# Mutating a nanobody against an EthD domain-containing protein

The target is an EthD domain-containing protein from leotiomyceta: MATVILQYPVGHDFDIEYYVKTHLPIADKVWGPEGLKSWEVIKLGGESPYQIYTVLKWESAAAFQKAAVSEGAKVVQDDVKNFTTAAPVLVFGEAVGAS

The starting nanobody, numbered sequentially along its chain: QVQLVESGGGLVQPGGSLRLSCAASGRGFSRYGMNWVRQPPGKGLEWVSGIFAGNGFTTYADSVEGRFTIIRDNDKKMVYLQMTSLKTEDTAVYYCAKGFFFGPDPGNPYEGQGTQVTVSS

Modelled complex:
């Protein structure tokens, strides 16, 4: 199980309602069969350099990378303009503890 | 925005090694994950390897894991693919490509001309 974190910087418009209610469901439908297991969207405070974290759980980091260059990825990519002008910084991680 | 030029391909025997290079120019290189994809003769594109922008984590297709290593140098704006234990099925044109992001500027994933790798006895 791999974690991909999308860190959206402050200083850009970001339509959170569209993102959660429309964009993430699109991504879930496209990438669920490719190994996306879950998503969570976290709104961050104003002192952070980031406004939104999206936490994606994937079957593996390789599954994410492969899905990200697949034909279905174009559907997800083409929808980004509908909610933000921000470019996220992506990081990979593995959970090493949880409650 | 970011232009990519691949080099380092050539003809090698099975079991041989090559290092491919990808020189980037333009702004924002360090913000993009980078990938290698390849196109075998008469076939479609196949993802080979990727490296995350944020923390540099590397990923590999099952067919190349343990044999290939992806490396990036943000200061020199370079990506490398170190290939070892080459097989005839590794024969392809290799392209470096910007990683796919959920940002507003996806770009064309392969903007270079590619570099030919031929593995033949």

All structures and outcomes here come from computational prediction, not from experiment.

## Tyrosine in place of Phe52, isoleucine in place of Phe57, methionine in place of Phe100

Predicted binding is essentially unchanged. The binder's Tyr52 adds a hydrogen bond to the backbone of target Ala61 but loses target Val4. Ile57 makes no lasting contact, and Met100 loses target Ala73. Gains and losses may offset each other.

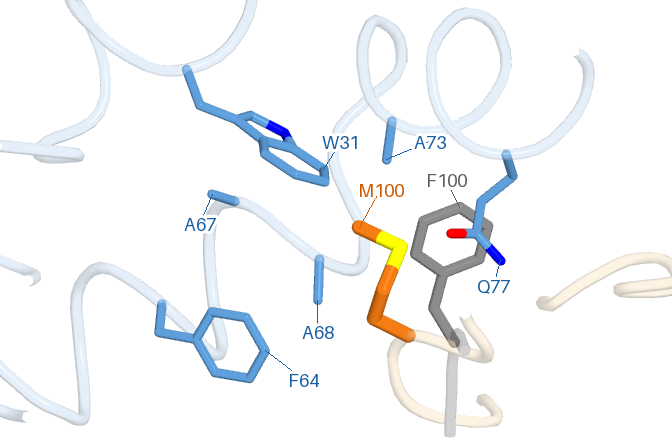
Methionine (orange) in place of Phe100 (gray), with target Trp31, Ala68 and Gln77 (blue). Throughout, dashed lines are the polar contacts of just the one model drawn; the discussion ignores those that don't recur across predictions.

## Glutamate in place of Asn55, proline in place of Phe102, serine in place of Pro106

The calculation rates this mutant level with the starting design. Position 55 loses its hydrogen bond to target Phe92, and Ser106 only grazes target Gln77. Pro102 gives up packing against target Leu6, Trp31, Leu56 and Phe64. The contacts do not explain why such losses are tolerated.

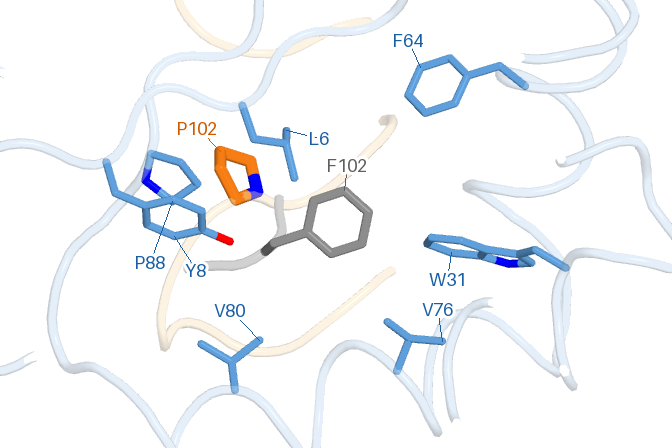
Proline in place of Phe102, with target Leu6, Trp31 and Phe64.

## Leucine in place of Phe57

Predicted affinity stays about the same. Leucine loses target Ala61 but still lies against target Phe92, suggesting that a smaller hydrophobic side chain suffices here.

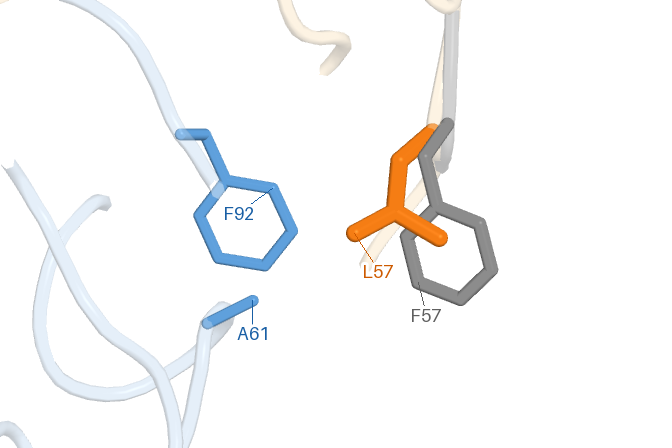
Leucine in place of Phe57, with target Ala61 and Phe92, the old binder overlaid on the new pose.

## Tyrosine in place of Gly103

This mutation is computed to be neutral. A backbone hydrogen bond to target Gln77 gives way to packing against target Lys74. Nearby, binder Phe101 gains target Val80 while binder Phe102 loses target Leu6 and Trp31, so the loop appears to trade contacts.

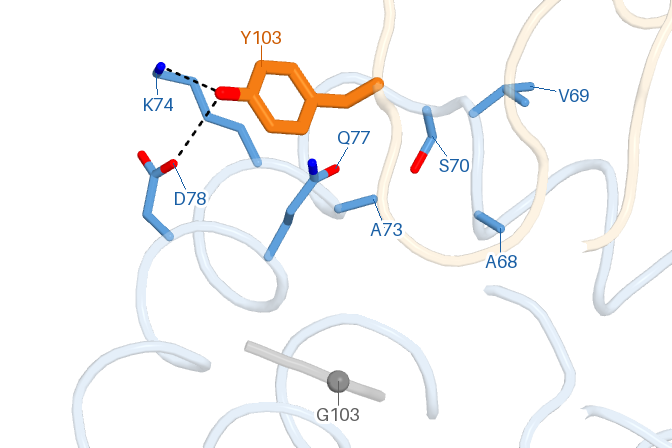
Tyrosine in place of Gly103, with target Lys74 and Gln77, the old binder overlaid on the new pose.

## Glutamine in place of Asn35, isoleucine in place of Asn55

Predicted affinity is lower than for the starting design. Before mutation, Asn35 brushes target Gln65 and Asn55 hydrogen-bonds to the backbone of target Phe92. The mutant cannot be placed reliably on the target, leaving the cause uncertain.

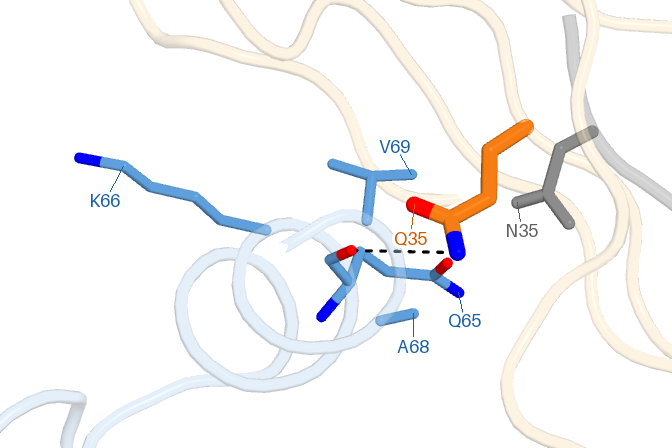
Glutamine in place of Asn35, with target Gln65 and Val69.

## Alanine in place of Gly50, arginine in place of Phe100, methionine in place of Gly103

Together these mutations are expected to hurt, and no dependable binding geometry emerges. Arginine may be ill suited to the largely nonpolar site that Phe100 occupies beside target Trp31, Ala68 and Ala73, but replacing either glycine could also cause crowding.

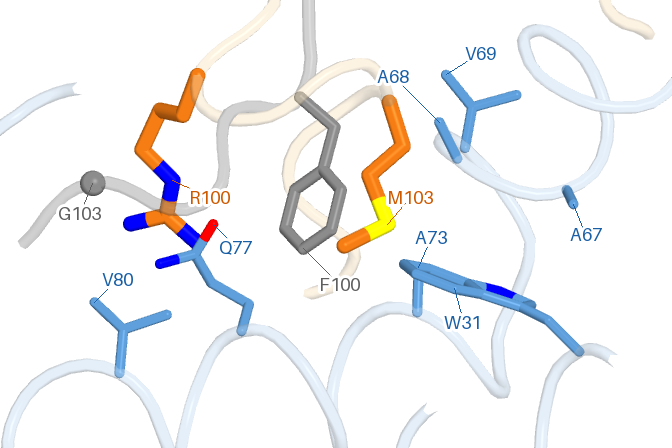
Arginine in place of Phe100 and methionine in place of Gly103, overlaid on the earlier pose, with target Trp31 and Gln77.

## Histidine in place of Asn55, isoleucine in place of Phe101

Predicted binding is effectively unchanged. His55 loses hold of target Phe92, while Ile101 gains a backbone hydrogen bond to target Gln77. The Asn55 hydrogen bond again looks dispensable.

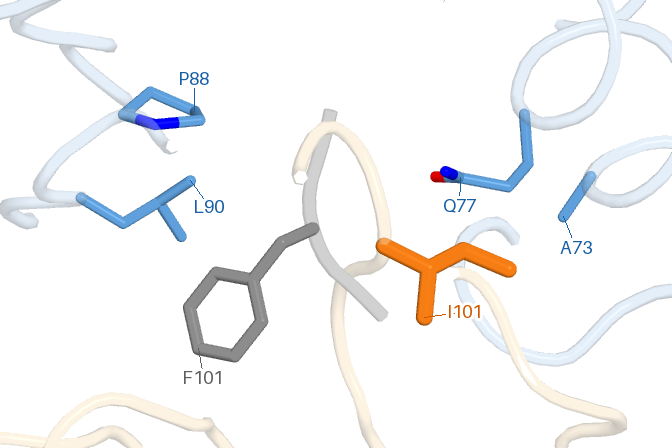
Isoleucine in place of Phe101, with target Gln77 and Pro88.

## Tyrosine in place of Gly50, isoleucine in place of Phe52

This pair is disfavored by the calculation, and its placement is uncertain. Tyrosine may not fit where Gly50 skims target Gln65. Alternatively, branched isoleucine may poorly replace a flat ring lying against target Val4, Phe64, Gln65 and Phe92.

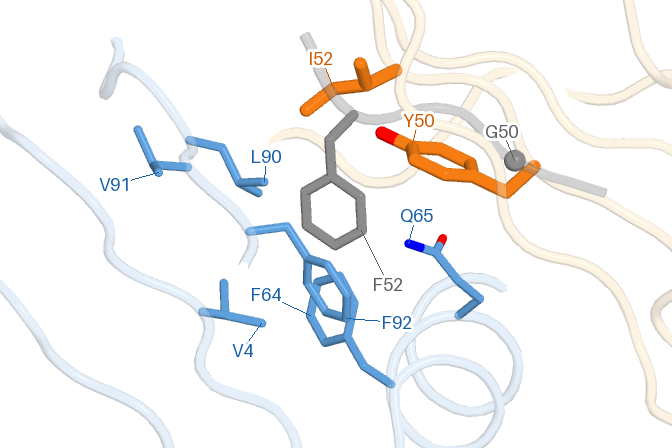
Isoleucine in place of Phe52 and tyrosine in place of Gly50, with target Phe64, Gln65 and Phe92.

## Aspartate in place of Phe101

Predicted affinity is higher, and this mutant replaces the starting nanobody as the best design so far. Aspartate, like phenylalanine, has only glancing contact with target Gln77 and Pro88, but binder Pro104 now reaches target Val80. A small polar residue may let the loop settle better than a ring with little to pack against.

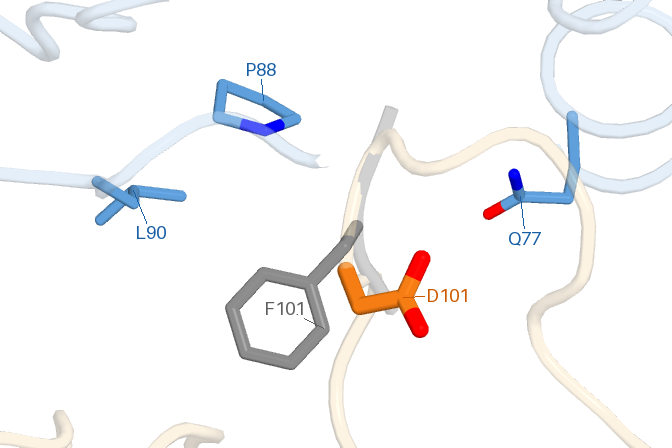
Aspartate in place of Phe101, with target Gln77, Pro88 and Leu90.

## Methionine in place of Phe52, alanine in place of Phe100, leucine in place of Pro109

Predicted binding is improved, and all three mutations are carried forward. Met52 keeps target Phe64, Gln65 and Phe92, losing Leu90. Ala100 packs less widely than phenylalanine but forms a backbone-to-backbone hydrogen bond with target Ala68, perhaps because its small size allows a closer approach. Leu109 reaches target Val69, whereas proline had no stable partner. The backbones of binder Asp101, Phe102 and Gly107 also gain hydrogen bonds to the target.

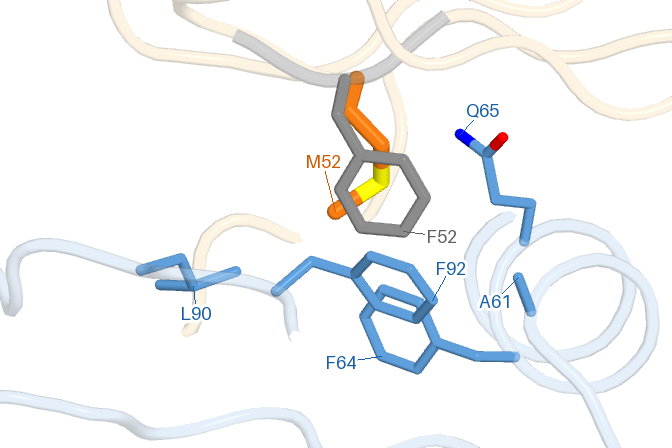
Methionine in place of Phe52, with target Phe64, Gln65 and Phe92.

## Glutamine in place of both Thr59 and Phe102

Predicted affinity is far lower than for the best design so far, and the modelled complex is unreliable. Before mutation, Thr59 hydrogen-bonds to target Gln65, and Phe102 sits in a target pocket formed by Leu6, Trp31, Phe64, Pro88 and Leu90. A polar amide probably suits that hydrophobic pocket poorly, though either mutation could be responsible.

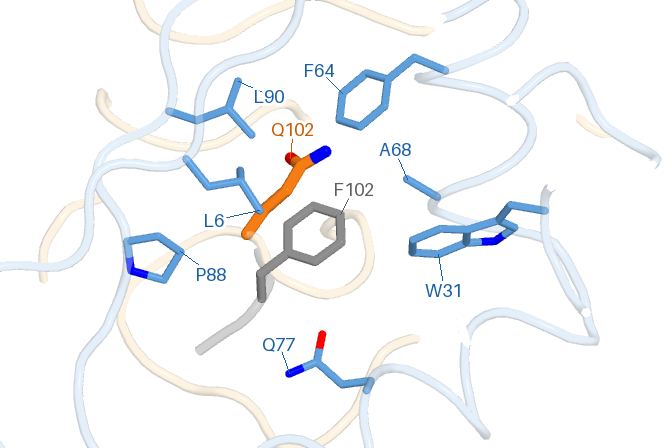
Glutamine in place of Phe102, with target Leu6, Trp31 and Phe64.

## Isoleucine in place of Met52, valine in place of Phe102, isoleucine in place of Pro104

This combination is computed to be strongly unfavorable. Val102 loses the pocket, Ile52 loses target Phe64, and Ile104 trades target Ala87 for Ala86. Hydrogen bonds to target Gln77 and Asp78 also disappear. Valine may be too short to anchor the loop, although its effect is not isolated.

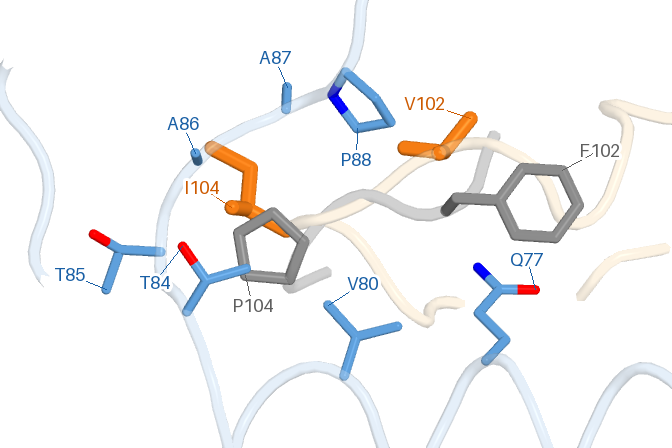
Valine in place of Phe102 and isoleucine in place of Pro104, with target Gln77, Thr85 and Ala86.

## Phenylalanine in place of Ala100

Predicted binding is reduced by this single reversion. The ring rests against target Ala73, Lys74 and Gln77, but the backbone bond to target Ala68 is gone. Binder Phe102 also loses target Leu6, Tyr8 and Phe64. In this design, alanine seems to help its neighbor seat in the pocket.

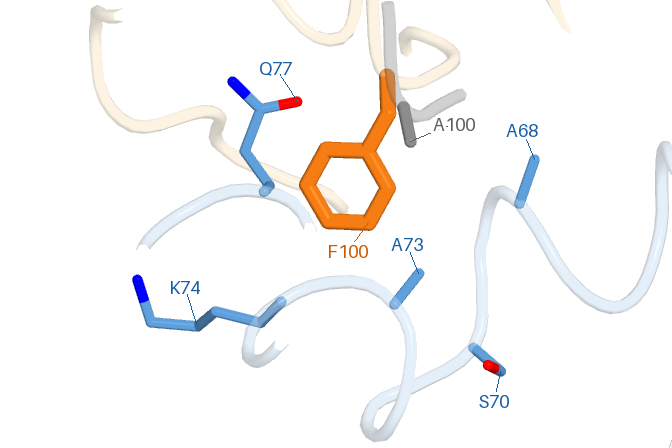
Phenylalanine in place of Ala100, with target Ala68, Ala73 and Lys74.

## Phenylalanine in place of Ala100, leucine in place of Phe102, serine in place of Pro104

These mutations are expected to hurt badly, and they yield no trustworthy pose. The penalty exceeds that of Phe100 alone, suggesting an added cost from removing the pocket's aromatic ring, the rigid proline against target Thr85 and Ala87, or both.

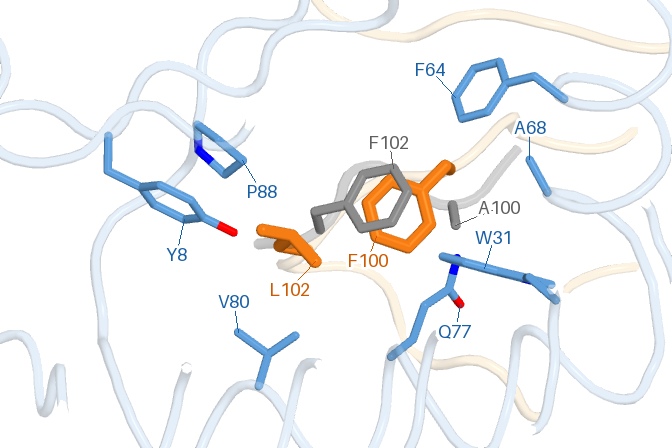
Leucine in place of Phe102 and phenylalanine in place of Ala100, with target Trp31, Phe64 and Ala68.

## Tryptophan in place of Phe102, aspartate in place of Gly103

This mutant is favored by the calculation and becomes the best design so far. Tryptophan keeps phenylalanine's packing partners and adds target Leu56, Val76 and Val80. It loses the backbone bond to target Tyr8 but hydrogen-bonds to target His23. Asp103 makes only light contacts, giving up glycine's bond to target Gln77. The larger ring, with its NH donor, plausibly fits the pocket better, but neither mutation is tested alone.

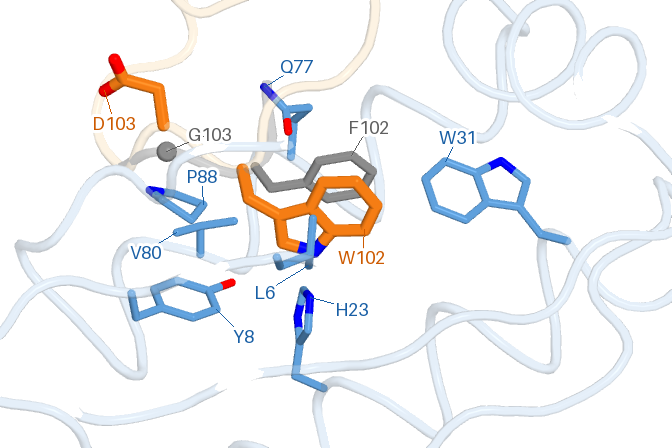
Tryptophan in place of Phe102 and aspartate in place of Gly103, with target His23, Trp31 and Val80.

## Aspartate in place of Gly99, alanine in place of Asp101, isoleucine in place of Leu109

Predicted affinity is much lower. Asp99 presses against target Ala68, which glycine only brushed, and binder Ala100 loses its packing there. Ala101 forfeits both hydrogen bonds to target Gln77, and Ile109 loses target Ala73. Crowding and lost polar contacts may both contribute.

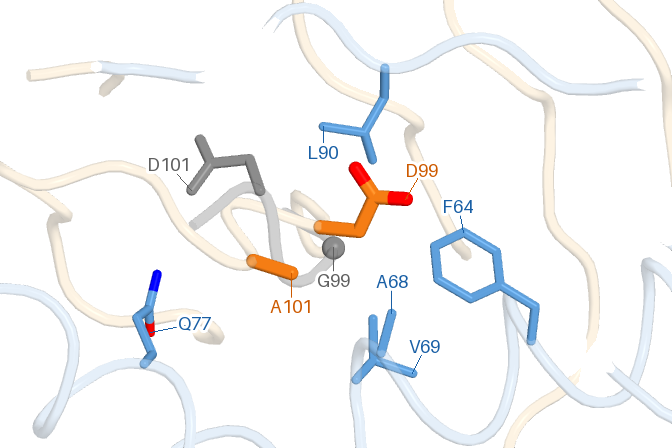
Alanine in place of Asp101 and aspartate in place of Gly99, with target Ala68 and Gln77.

## Isoleucine in place of Phe57, valine in place of Trp102, asparagine in place of Pro104

Predicted binding is sharply reduced. Val102 exchanges the whole pocket for target Val89, Asn104 retains only target Val80, and Ile57 only target Phe92. Binder Ala100 and Asp101 lose their hydrogen bonds too, consistent with a dislodged loop.

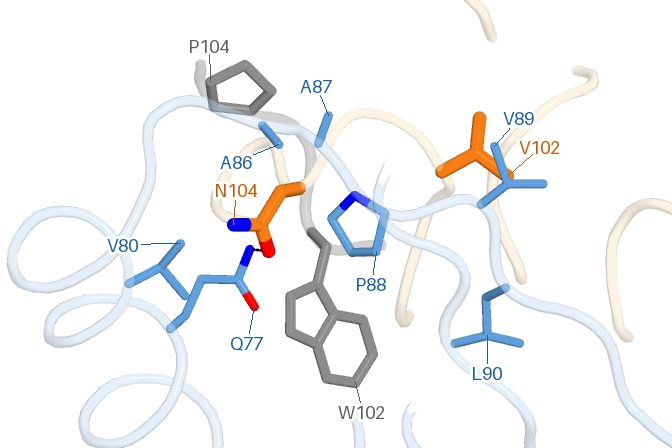
Valine in place of Trp102 and asparagine in place of Pro104, with target Val80 and Val89, the old binder overlaid on the new pose.

## Tyrosine in place of Phe57, glycine in place of Ala100, phenylalanine in place of Trp102

The calculation strongly disfavors this mutant. Tyr57 keeps the same partners, but Gly100 loses the backbone bond to target Ala68, and Phe102 fills less of the pocket and lacks the bond to target His23. Binder Asp101 stops bonding to target Gln77. Flexible glycine and a smaller ring may together loosen the loop.

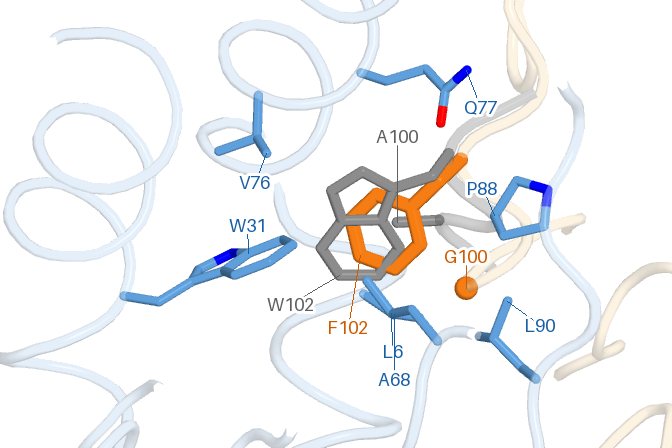
Phenylalanine in place of Trp102 and glycine in place of Ala100, with target Leu6, Trp31 and Ala68.

## What the target wants from a binder

The best design overall carries Met52, Ala100, Asp101, Trp102, Asp103 and Leu109. Its interface is confidently modelled, and its predicted affinity is far higher than the starting nanobody's.

Its sequence: QVQLVESGGGLVQPGGSLRLSCAASGRGFSRYGMNWVRQPPGKGLEWVSGIMAGNGFTTYADSVEGRFTIIRDNDKKMVYLQMTSLKTEDTAVYYCAKGADWDPDPGNLYEGQGTQVTVSS

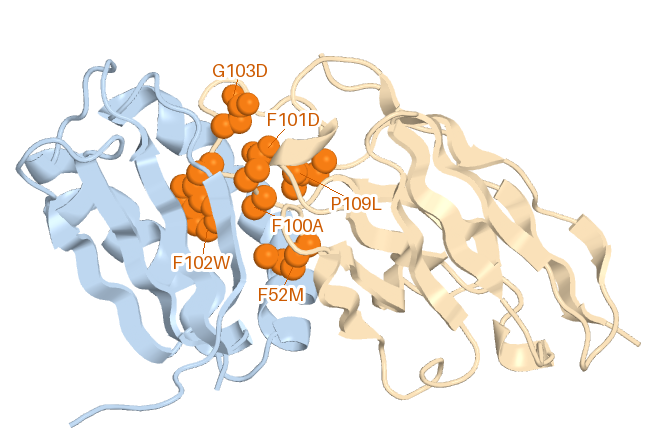
The final complex, with the target pale blue, the binder pale orange and the mutated side chains as orange spheres.

The predictions favor an interface centered on binder positions 100 to 104. Small alanine at 100 pairs its backbone with target Ala68, and aspartate at 101 hydrogen-bonds to target Gln77. Tryptophan at 102 fills the hydrophobic pocket and bonds to target His23, while proline at 104 covers target Val80 and Thr85 to Ala87. In support, binder Trp47, Met52, Phe57 and Thr59 offer mostly nonpolar surfaces to the target helix around Gln65 and to target Phe92.

Binder positions 55 and 57 appear tolerant. The predictions disfavor restoring phenylalanine at 100 and, once Ala100 and Asp101 are present, every combination that shrinks residue 102. Replacing binder Gly50, Thr59, Gly99 or Pro104, or putting isoleucine at 52, also looks risky, although that evidence comes only from combined mutations.